# A nanobody against an Amycolatopsis anti-sigma factor antagonist

A leucine on one of the target's helices lies at the center of this site, with a phenylalanine beside it. The target is an anti-sigma factor antagonist from Amycolatopsis, and the binder is a nanobody. All structures and binding outcomes here are computed, so experiments could disagree.

Target: MSLIPASMPQDLTLTDEVLGDVAVIHVAGDVDQVSCEPISARVSASLEQGVSTVLDLTAVRFLGSAGLSLLVAARTTARLFGAGFVIVADKPVVLRPVELTGLAPILPITSTLTAALSRITEPT

Starting nanobody: EVQLVESGGGLVQTGDSLRLSCAASGSTSNIKVMAWFRQAPGKQRELVARVMSDGSTYYADFAKVRFTISRDTAKQTVYLQMSSLRPEDTAVYYCAVLVGYGFYWGQGTQVTVSS

A model of the two together, with the target as the first chain:
């Protein structure tokens, strides 16, 4: 897969891969006000084409409020375009902010990529 | 910033029609999508329909036959024509617009369909 970040923040890495008909976007590093832009751009490009997308946050070290807003907006965008959207996260750095803000009931989170791929094929 | 004002909600009977309107104002030149969502008591907010700036539409399955979304680009207004209303359509209906990667939302308009 290609790693071509145009104006990527120093401590953010995005990698893409395609597994079947599903786009998988792996995020590593800090997700904050600055780093959200390239993540949003990549996720939105996939979802707006109707491509079901997994956002893998297992290598994220920090998730700020801008990151939470990104997740909610991505879910809403997926529904607008009839695409599946699932988040992979297994660490408190992501799970705790989601729980504390009351977003757990509305964000589709699984703990593994395998579970995300299984879930994303489920009709919504 | 974009401000959204919904109107057209109310109390109607099963089988009635309603037309919802949503006018967008402010920085409206970059609106990519205008949409209607709804939220029934105790349920999550769900998409009803959306319309792109090029006029293309998408509908949730429950809305495909009974509802029509349309857009007046000059007025930056989106409409939802709802017909053959049923009690299960009772919800607060929200207008939403997509600008960049984020959403602006209206305050919602209540639609109540009595049996």
């Amino acid at each position: 897969m290609s790693l071509i970040p145009a104006s990527m923040p120093q401590d953010l890495t995005l990698t893409d891969e395609v597994l079947g008909d599903v786009a998988v976007i792996h995020v590593a590093g800090d997700v904050d006000q600055v780093s959200c832009e390239p993540i949003s751009a990549r996720v939105s490009a996939s979802l707006e084409q109707g491509v079901s997308t997994v956002l893998d946050l297992t290598a994220v070290r920090f998730l700020g409020s801008a990151g939470l807003s990104l997740l909610v907006a991505a879910r809403t965008t997926a529904r607008l375009f009839g695409a599946g959207f699932v988040i992979v996260a297994d660490k408190p750095v992501v799970l705790r902010p989601v729980e504390l803000t009351g977003l757990a009931p509305i964000l589709p989170i699984t703990s593994t990529l395998t579970a995300a791929l299984s879930r994303i094929t489920e009709p919504t | 910033e974009v401000q959204l004002v919904e109107s057209g909600g109310g109390l109607v009977q099963t089988g009635d029609s309603l037309r919802l309107s949503c006018a967008a104002s402010g920085s409206t030149s970059n609106i990519k999508v205008m949409a209607w969502f709804r939220q029934a008591p105790g349920k999550q907010r769900e998409l009803v329909a959306r319309v792109m700036s090029d006029g293309s539409t998408y509908y949730a399955d429950f809305a495909k036959v009974r509802f029509t979304i349309s857009r007046d680009t000059a007025k930056q207004t989106v409409y939802l024509q709802m017909s053959s209303l049923r009690p299960e359509d009772t919800a607060v209906y929200y207008c939403a617009v997509l600008v960049g990667y984020g959403f602006y939302w209206g305050q919602g308009t209540q639609v109540t369909v009595s049996s």

Numbering is sequential along each chain, not by an antibody scheme. Every replacement is in the binder, and each variant is compared with the reference, the best design so far.

## The helical face around target Leu80

Binder Arg50, in CDR2, packs against target Leu80 and hydrogen-bonds to its backbone. Tyr101, in CDR3, lies on target Glu37, Ser40, Ala41 and Ser44. What verdict describes the predicted effect of arginine 50 to lysine with tyrosine 101 to phenylalanine?

Decline, and a large one: no reliable bound structure emerges. Lysine keeps the charge but has fewer hydrogen-bond donors, while phenylalanine lacks a hydroxyl suited to this polar patch. Either loss could matter.

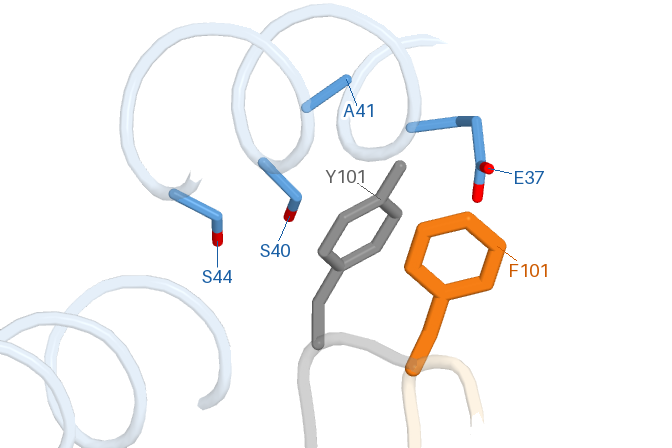
Tyrosine 101 to phenylalanine, overlaid on the reference pose by target Glu37, Ser40, Ala41 and Ser44, with the old side chain gray, the new orange and the target blue. These views use one predicted model apiece and draw its polar contacts as dashes; the discussion ignores those that don't recur across predictions.

Val33, in CDR1, grazes target Leu80 and Phe81. Suppose valine 33 to threonine accompanies arginine 50 to lysine, again altering the Leu80 contact. Would that be a predicted upgrade?

No, a steep downgrade, with no dependable pose. The shared lysine is a suspect, but threonine also brings a hydroxyl toward hydrophobic side chains.

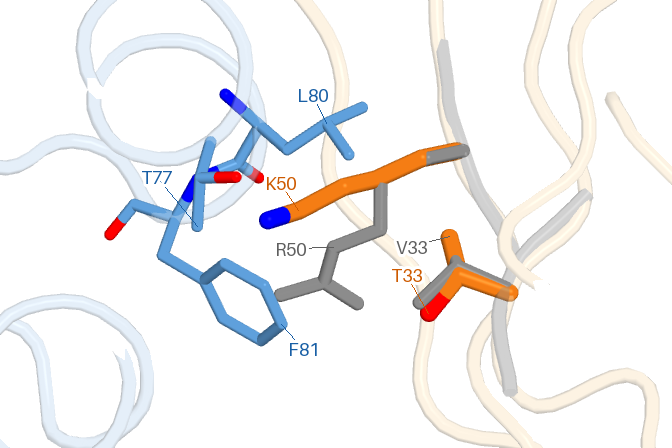
Valine 33 to threonine and arginine 50 to lysine, overlaid on the reference pose by target Thr77, Leu80 and Phe81.

Tyr58, in CDR2, brushes target Arg79, Leu80 and Gly82. Phe103, in CDR3, rests on target Ala73, Thr76, Thr77 and Leu80. Is tyrosine 58 to arginine with phenylalanine 103 to tryptophan an expected upgrade over the reference?

No, it's a major downgrade, and the binder's placement becomes uncertain. The arginine may repel target Arg79, or the larger ring may crowd the helix.

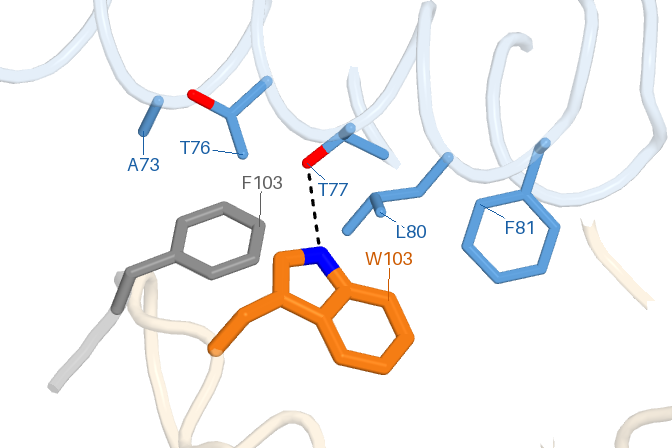
Phenylalanine 103 to tryptophan beside target Ala73, Thr76, Thr77, Leu80 and Phe81.

Leu98, in CDR3, lightly meets target Glu48 and Leu80. Does leucine 98 to alanine, with phenylalanine 103 to glutamine against the helix, make a better binder in the model?

No, a much worse one, without a convincing complex. Both replacements remove hydrophobic surface, which plausibly weakens packing around target Leu80.

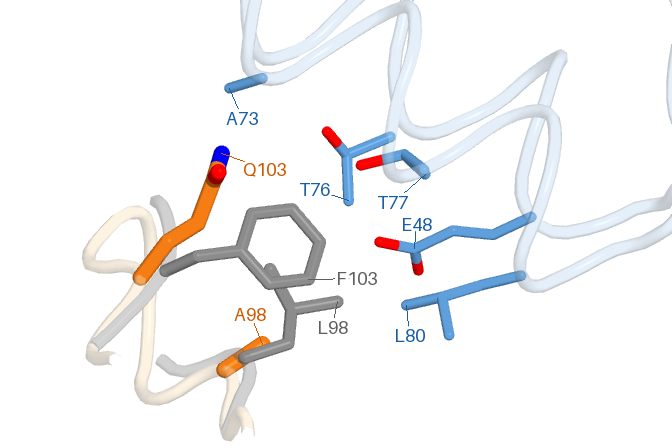
Leucine 98 to alanine and phenylalanine 103 to glutamine, overlaid on the reference pose by target Glu48, Thr76 and Leu80.

## The rim by target Gly82, and the CDR3 loop

Tyr58 skims the end of the target helix, while Val99, in CDR3, has no lasting target contact. What is predicted for tyrosine 58 to leucine with valine 99 to isoleucine?

Improvement, and both replacements enter the reference. Leu58 lightly touches target Arg79, Leu80, Gly82 and now Phe81, while Ile99 still makes no steady contact. Leucine may suit this partly hydrophobic rim, but such faint contacts explain little.

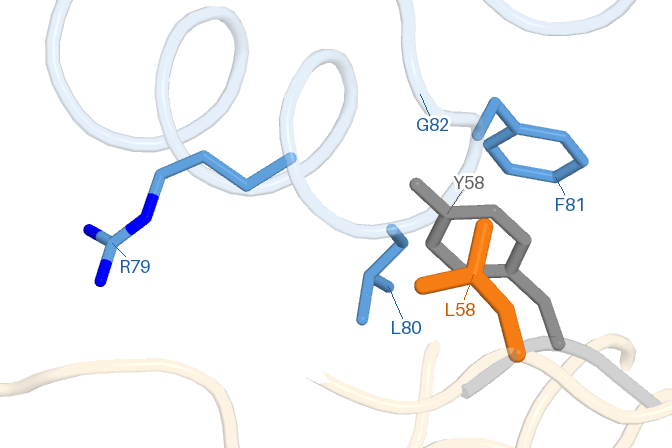
Tyrosine 58 to leucine beside target Arg79, Leu80, Phe81 and Gly82.

Leu98 now grazes target Glu48, Thr77 and Phe81, and Tyr101 covers target Ser40, Ala41 and Ser44. Suppose we make leucine 98 to tryptophan and tyrosine 101 to asparagine. Would predicted binding be upgraded?

No, sharply downgraded, with no trustworthy pose. Tryptophan may be too bulky, and asparagine too small to cover the tyrosine's patch.

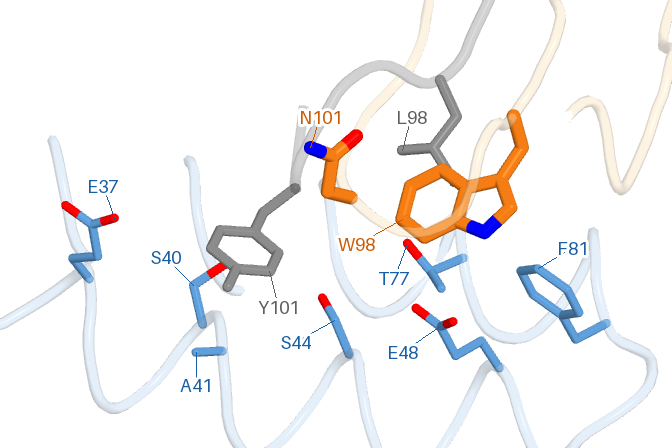
Leucine 98 to tryptophan and tyrosine 101 to asparagine near target Ser40, Ala41, Ser44, Glu48 and Phe81.

Leu58 sits at the rim, and Gly100, in CDR3, just reaches target Glu48. Is leucine 58 to tyrosine with glycine 100 to threonine a predicted upgrade?

No, it's a large downgrade, and the docking becomes unreliable. Since the starting design docks with Tyr58, threonine is the likelier cause. The loop may need glycine's flexibility or small size.

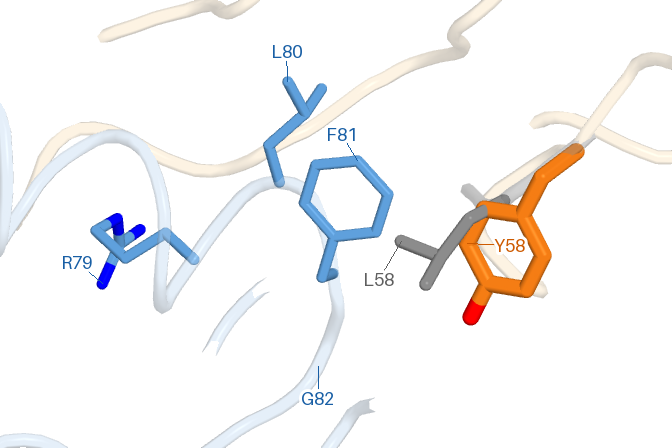
Leucine 58 to tyrosine beside target Arg79, Leu80, Phe81 and Gly82.

## The patch at target Leu80 and Phe81

In this reference, Val33 packs on target Leu80 and Phe81, and Phe103 still spans target Ala73, Thr76, Thr77 and Leu80. Does valine 33 to isoleucine with phenylalanine 103 to tyrosine give a better predicted binder?

No, a far worse one, whose position is unresolved. Each replacement adds only one heavy atom, so space may be tight at either site.

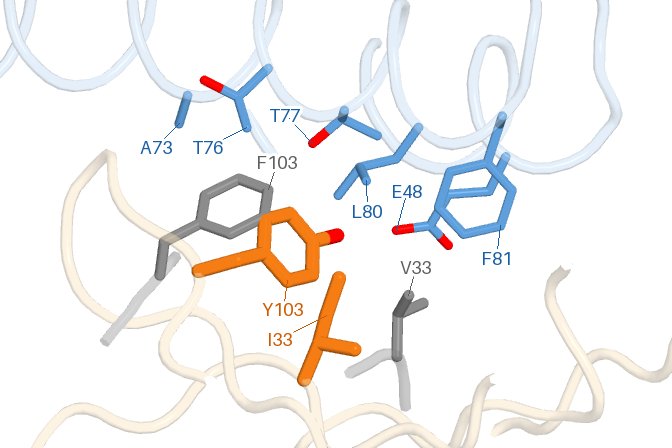
Valine 33 to isoleucine and phenylalanine 103 to tyrosine near target Thr76, Thr77, Leu80 and Phe81.

Val33 and Leu98 both meet target Phe81, the leucine only lightly. Which word describes the computed effect of valine 33 to isoleucine with leucine 98 to methionine?

Decline, a severe one, with no credible pose. Both side chains stay hydrophobic, which suggests that shape matters too. Ile33 is a repeat suspect, although it is never tested alone.

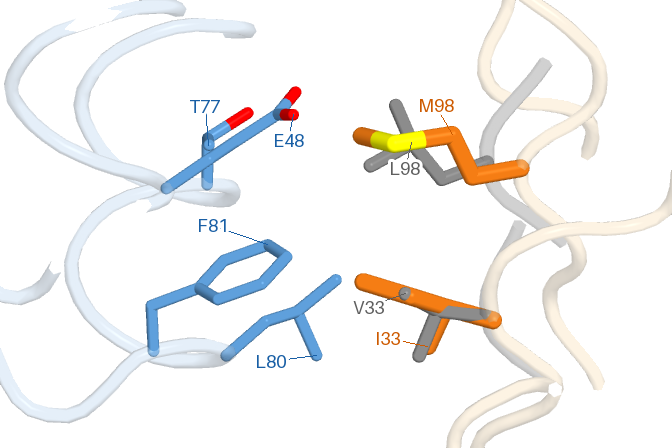
Valine 33 to isoleucine and leucine 98 to methionine, overlaid on the reference pose by target Glu48, Thr77, Leu80 and Phe81.

Leu98 and Phe103 both reach target Thr77. Suppose leucine 98 to valine is paired with phenylalanine 103 to histidine. Would the model call that an upgrade?

No, a heavy downgrade, lacking a well-defined complex. Valine may fall short of the target, and histidine's polar ring may suit the helix's methyl groups poorly.

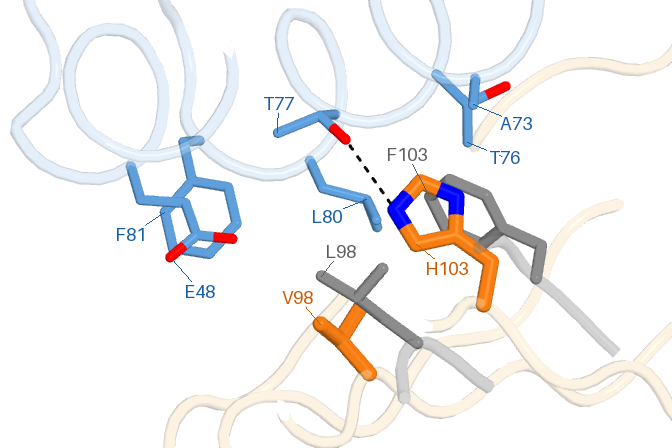
Leucine 98 to valine and phenylalanine 103 to histidine near target Thr76, Thr77, Leu80 and Phe81.

Arg50 holds the backbone of target Leu80, and Gly100 grazes target Glu48. Is arginine 50 to proline with glycine 100 to tyrosine a predicted step up?

No, it's a long step down, with no settled pose. Proline cannot supply arginine's hydrogen bond and may distort the strand, while tyrosine could crowd CDR3.

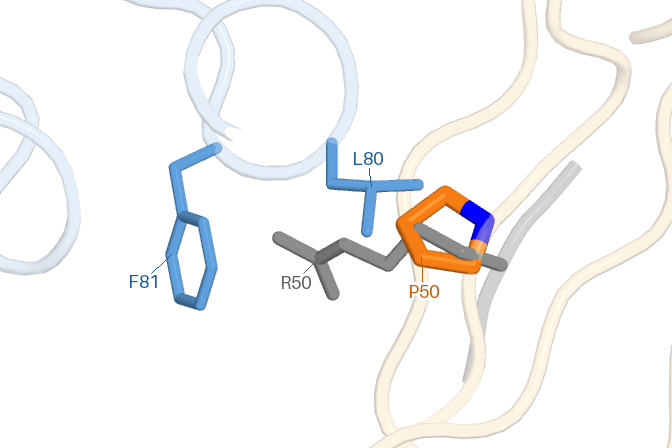
Arginine 50 to proline, overlaid on the reference pose by target Leu80 and Phe81.

## CDR3 beside target Thr76

Gly102, in CDR3, has no steady target contact, whereas Phe103 lies across the helix from target Ala73 to Leu80. Does glycine 102 to aspartate with phenylalanine 103 to valine make a better predicted binder?

Yes, it does, and this variant becomes the reference. Val103 packs only on target Thr76, and Asp102 makes no lasting contact. Elsewhere, binder Trp105 gains packing on target Thr76 and binder Lys32 on target Glu48, while binder Leu47 loses target Leu80. A smaller side chain may let the nanobody settle differently, though aspartate could also reshape the loop.

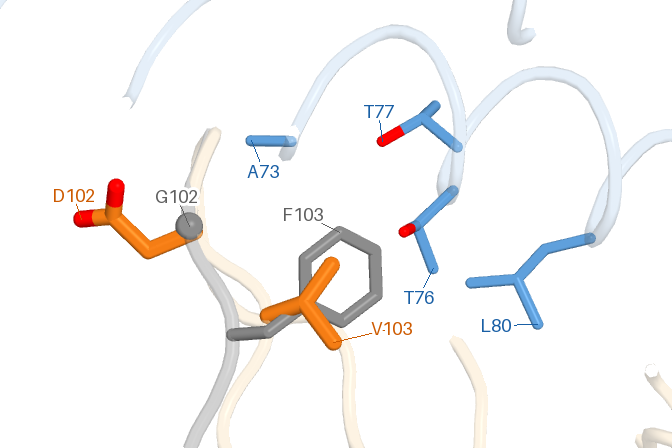
Glycine 102 to aspartate and phenylalanine 103 to valine near target Ala73, Thr76, Thr77 and Leu80.

Asn30, in CDR1, has no persistent target contact, and Val103 rests on target Thr76. What is the expected effect of asparagine 30 to glycine with valine 103 to isoleucine?

Improvement, so both are carried forward. Ile103 keeps the same partner and Gly30 gains none, so the contacts do not explain the result. Isoleucine may fit more snugly, or glycine may relax CDR1.

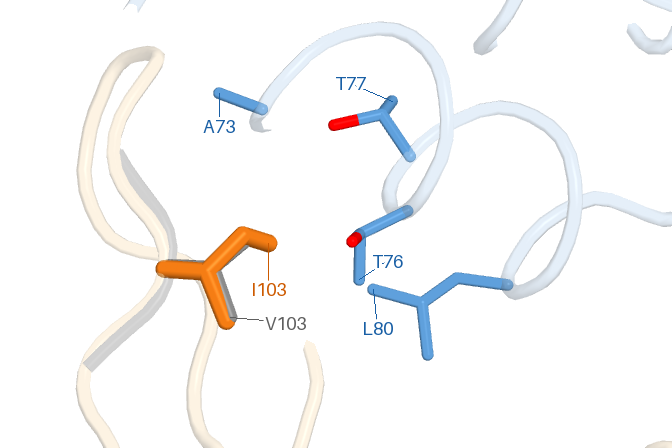
Valine 103 to isoleucine beside target Ala73, Thr76, Thr77 and Leu80.

## From target Phe81 across to Ser44

Val33 packs on target Leu80 and Phe81, and Leu98 now packs on that phenylalanine too. Suppose we make valine 33 to tyrosine and leucine 98 to tyrosine. Would that be a predicted upgrade?

No, a large downgrade, with no reliable placement. The added rings probably overfill a space that fits smaller branched side chains.

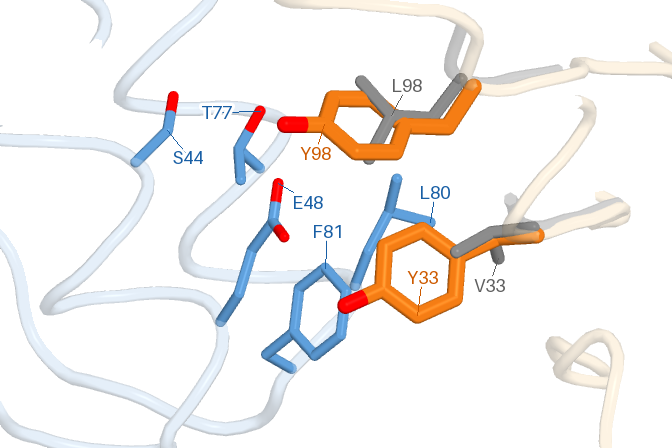
Valine 33 to tyrosine and leucine 98 to tyrosine, overlaid on the reference pose by target Glu48, Leu80 and Phe81.

Arg50 still bonds to target Leu80, and Leu58 brushes target Arg79 through Gly82. Is arginine 50 to tryptophan with leucine 58 to asparagine an expected upgrade?

No, it's a drastic downgrade, leaving the complex uncertain. Rigid tryptophan is unlikely to reproduce arginine's reach to the backbone, and asparagine makes the rim contact more polar.

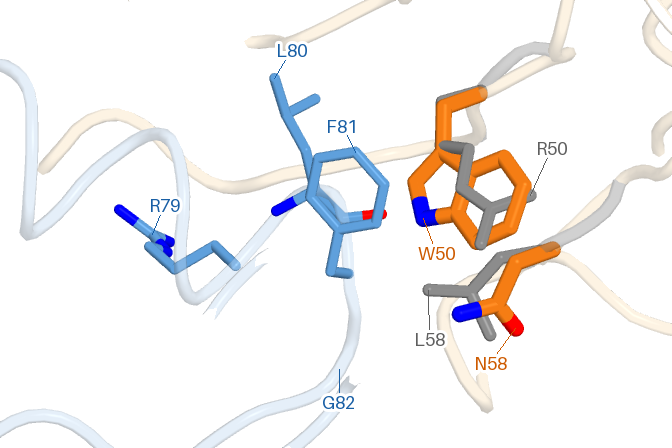
Arginine 50 to tryptophan and leucine 58 to asparagine, overlaid on the reference pose by target Arg79, Leu80, Phe81 and Gly82.

Tyr101 covers target Glu37, Ser40, Ala41 and Ser44, while Ile103 meets target Thr76. Does tyrosine 101 to histidine with isoleucine 103 to valine make a better binder in the model?

No, a worse one, though it still docks. His101 packs on target Ser40, Ala41 and Ser44 and gains a hydrogen bond to Ser44, but loses Glu37. Val103 keeps target Thr76. Both side chains shrink, and the new bond may not repay the lost coverage.

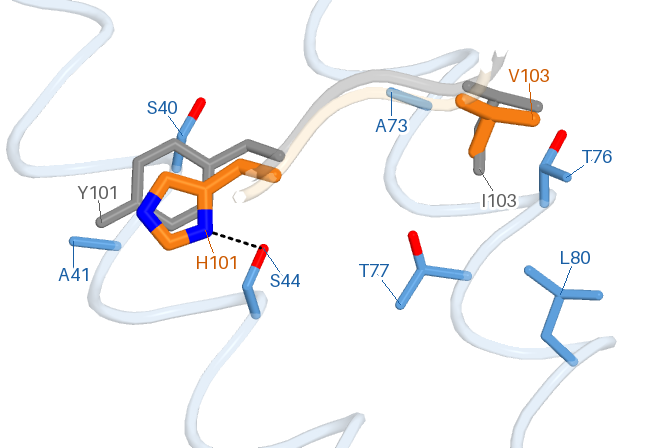
Tyrosine 101 to histidine and isoleucine 103 to valine near target Ser40, Ala41, Ser44 and Thr76.

## What the target wants from a binder

The best design carries Gly30, Leu58, Ile99, Asp102 and Ile103. It is predicted to bind far better than the start, with a confidently modelled interface.

Final nanobody: EVQLVESGGGLVQTGDSLRLSCAASGSTSGIKVMAWFRQAPGKQRELVARVMSDGSTLYADFAKVRFTISRDTAKQTVYLQMSSLRPEDTAVYYCAVLIGYDIYWGQGTQVTVSS

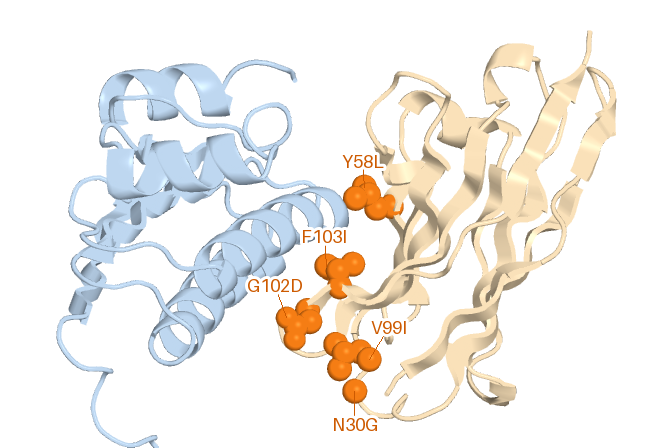
The final complex, with the target pale blue, the binder pale orange and side chains that differ from the start as orange spheres.

The predictions favor a close hydrophobic fit around target Leu80 and Phe81. Binder Val33 packs on both, Phe37 on the leucine, and Met52 and Leu98 on the phenylalanine. Target Thr76 takes a branched aliphatic side chain at binder position 103, isoleucine in the best design, supported by binder Phe37 and Trp105. Binder Tyr101 spreads its broad ring over the helix from target Glu37 to Ser44.

Polar contacts frame this core. Binder Arg50 bonds to the backbone of target Leu80, and binder Lys32 forms a salt bridge with target Glu48. In the framework, binder Arg45 makes a backbone hydrogen bond with target Arg79, while binder Gln44 bonds to target Arg75 and the Pro105 backbone and packs on target Ile106.

Because replacements come in pairs, no single one is proven responsible. Still, the predictions favor keeping Val33, Arg50, Leu98, Gly100 and Tyr101, using leucine at position 58, and avoiding polar side chains or rings larger than phenylalanine at position 103.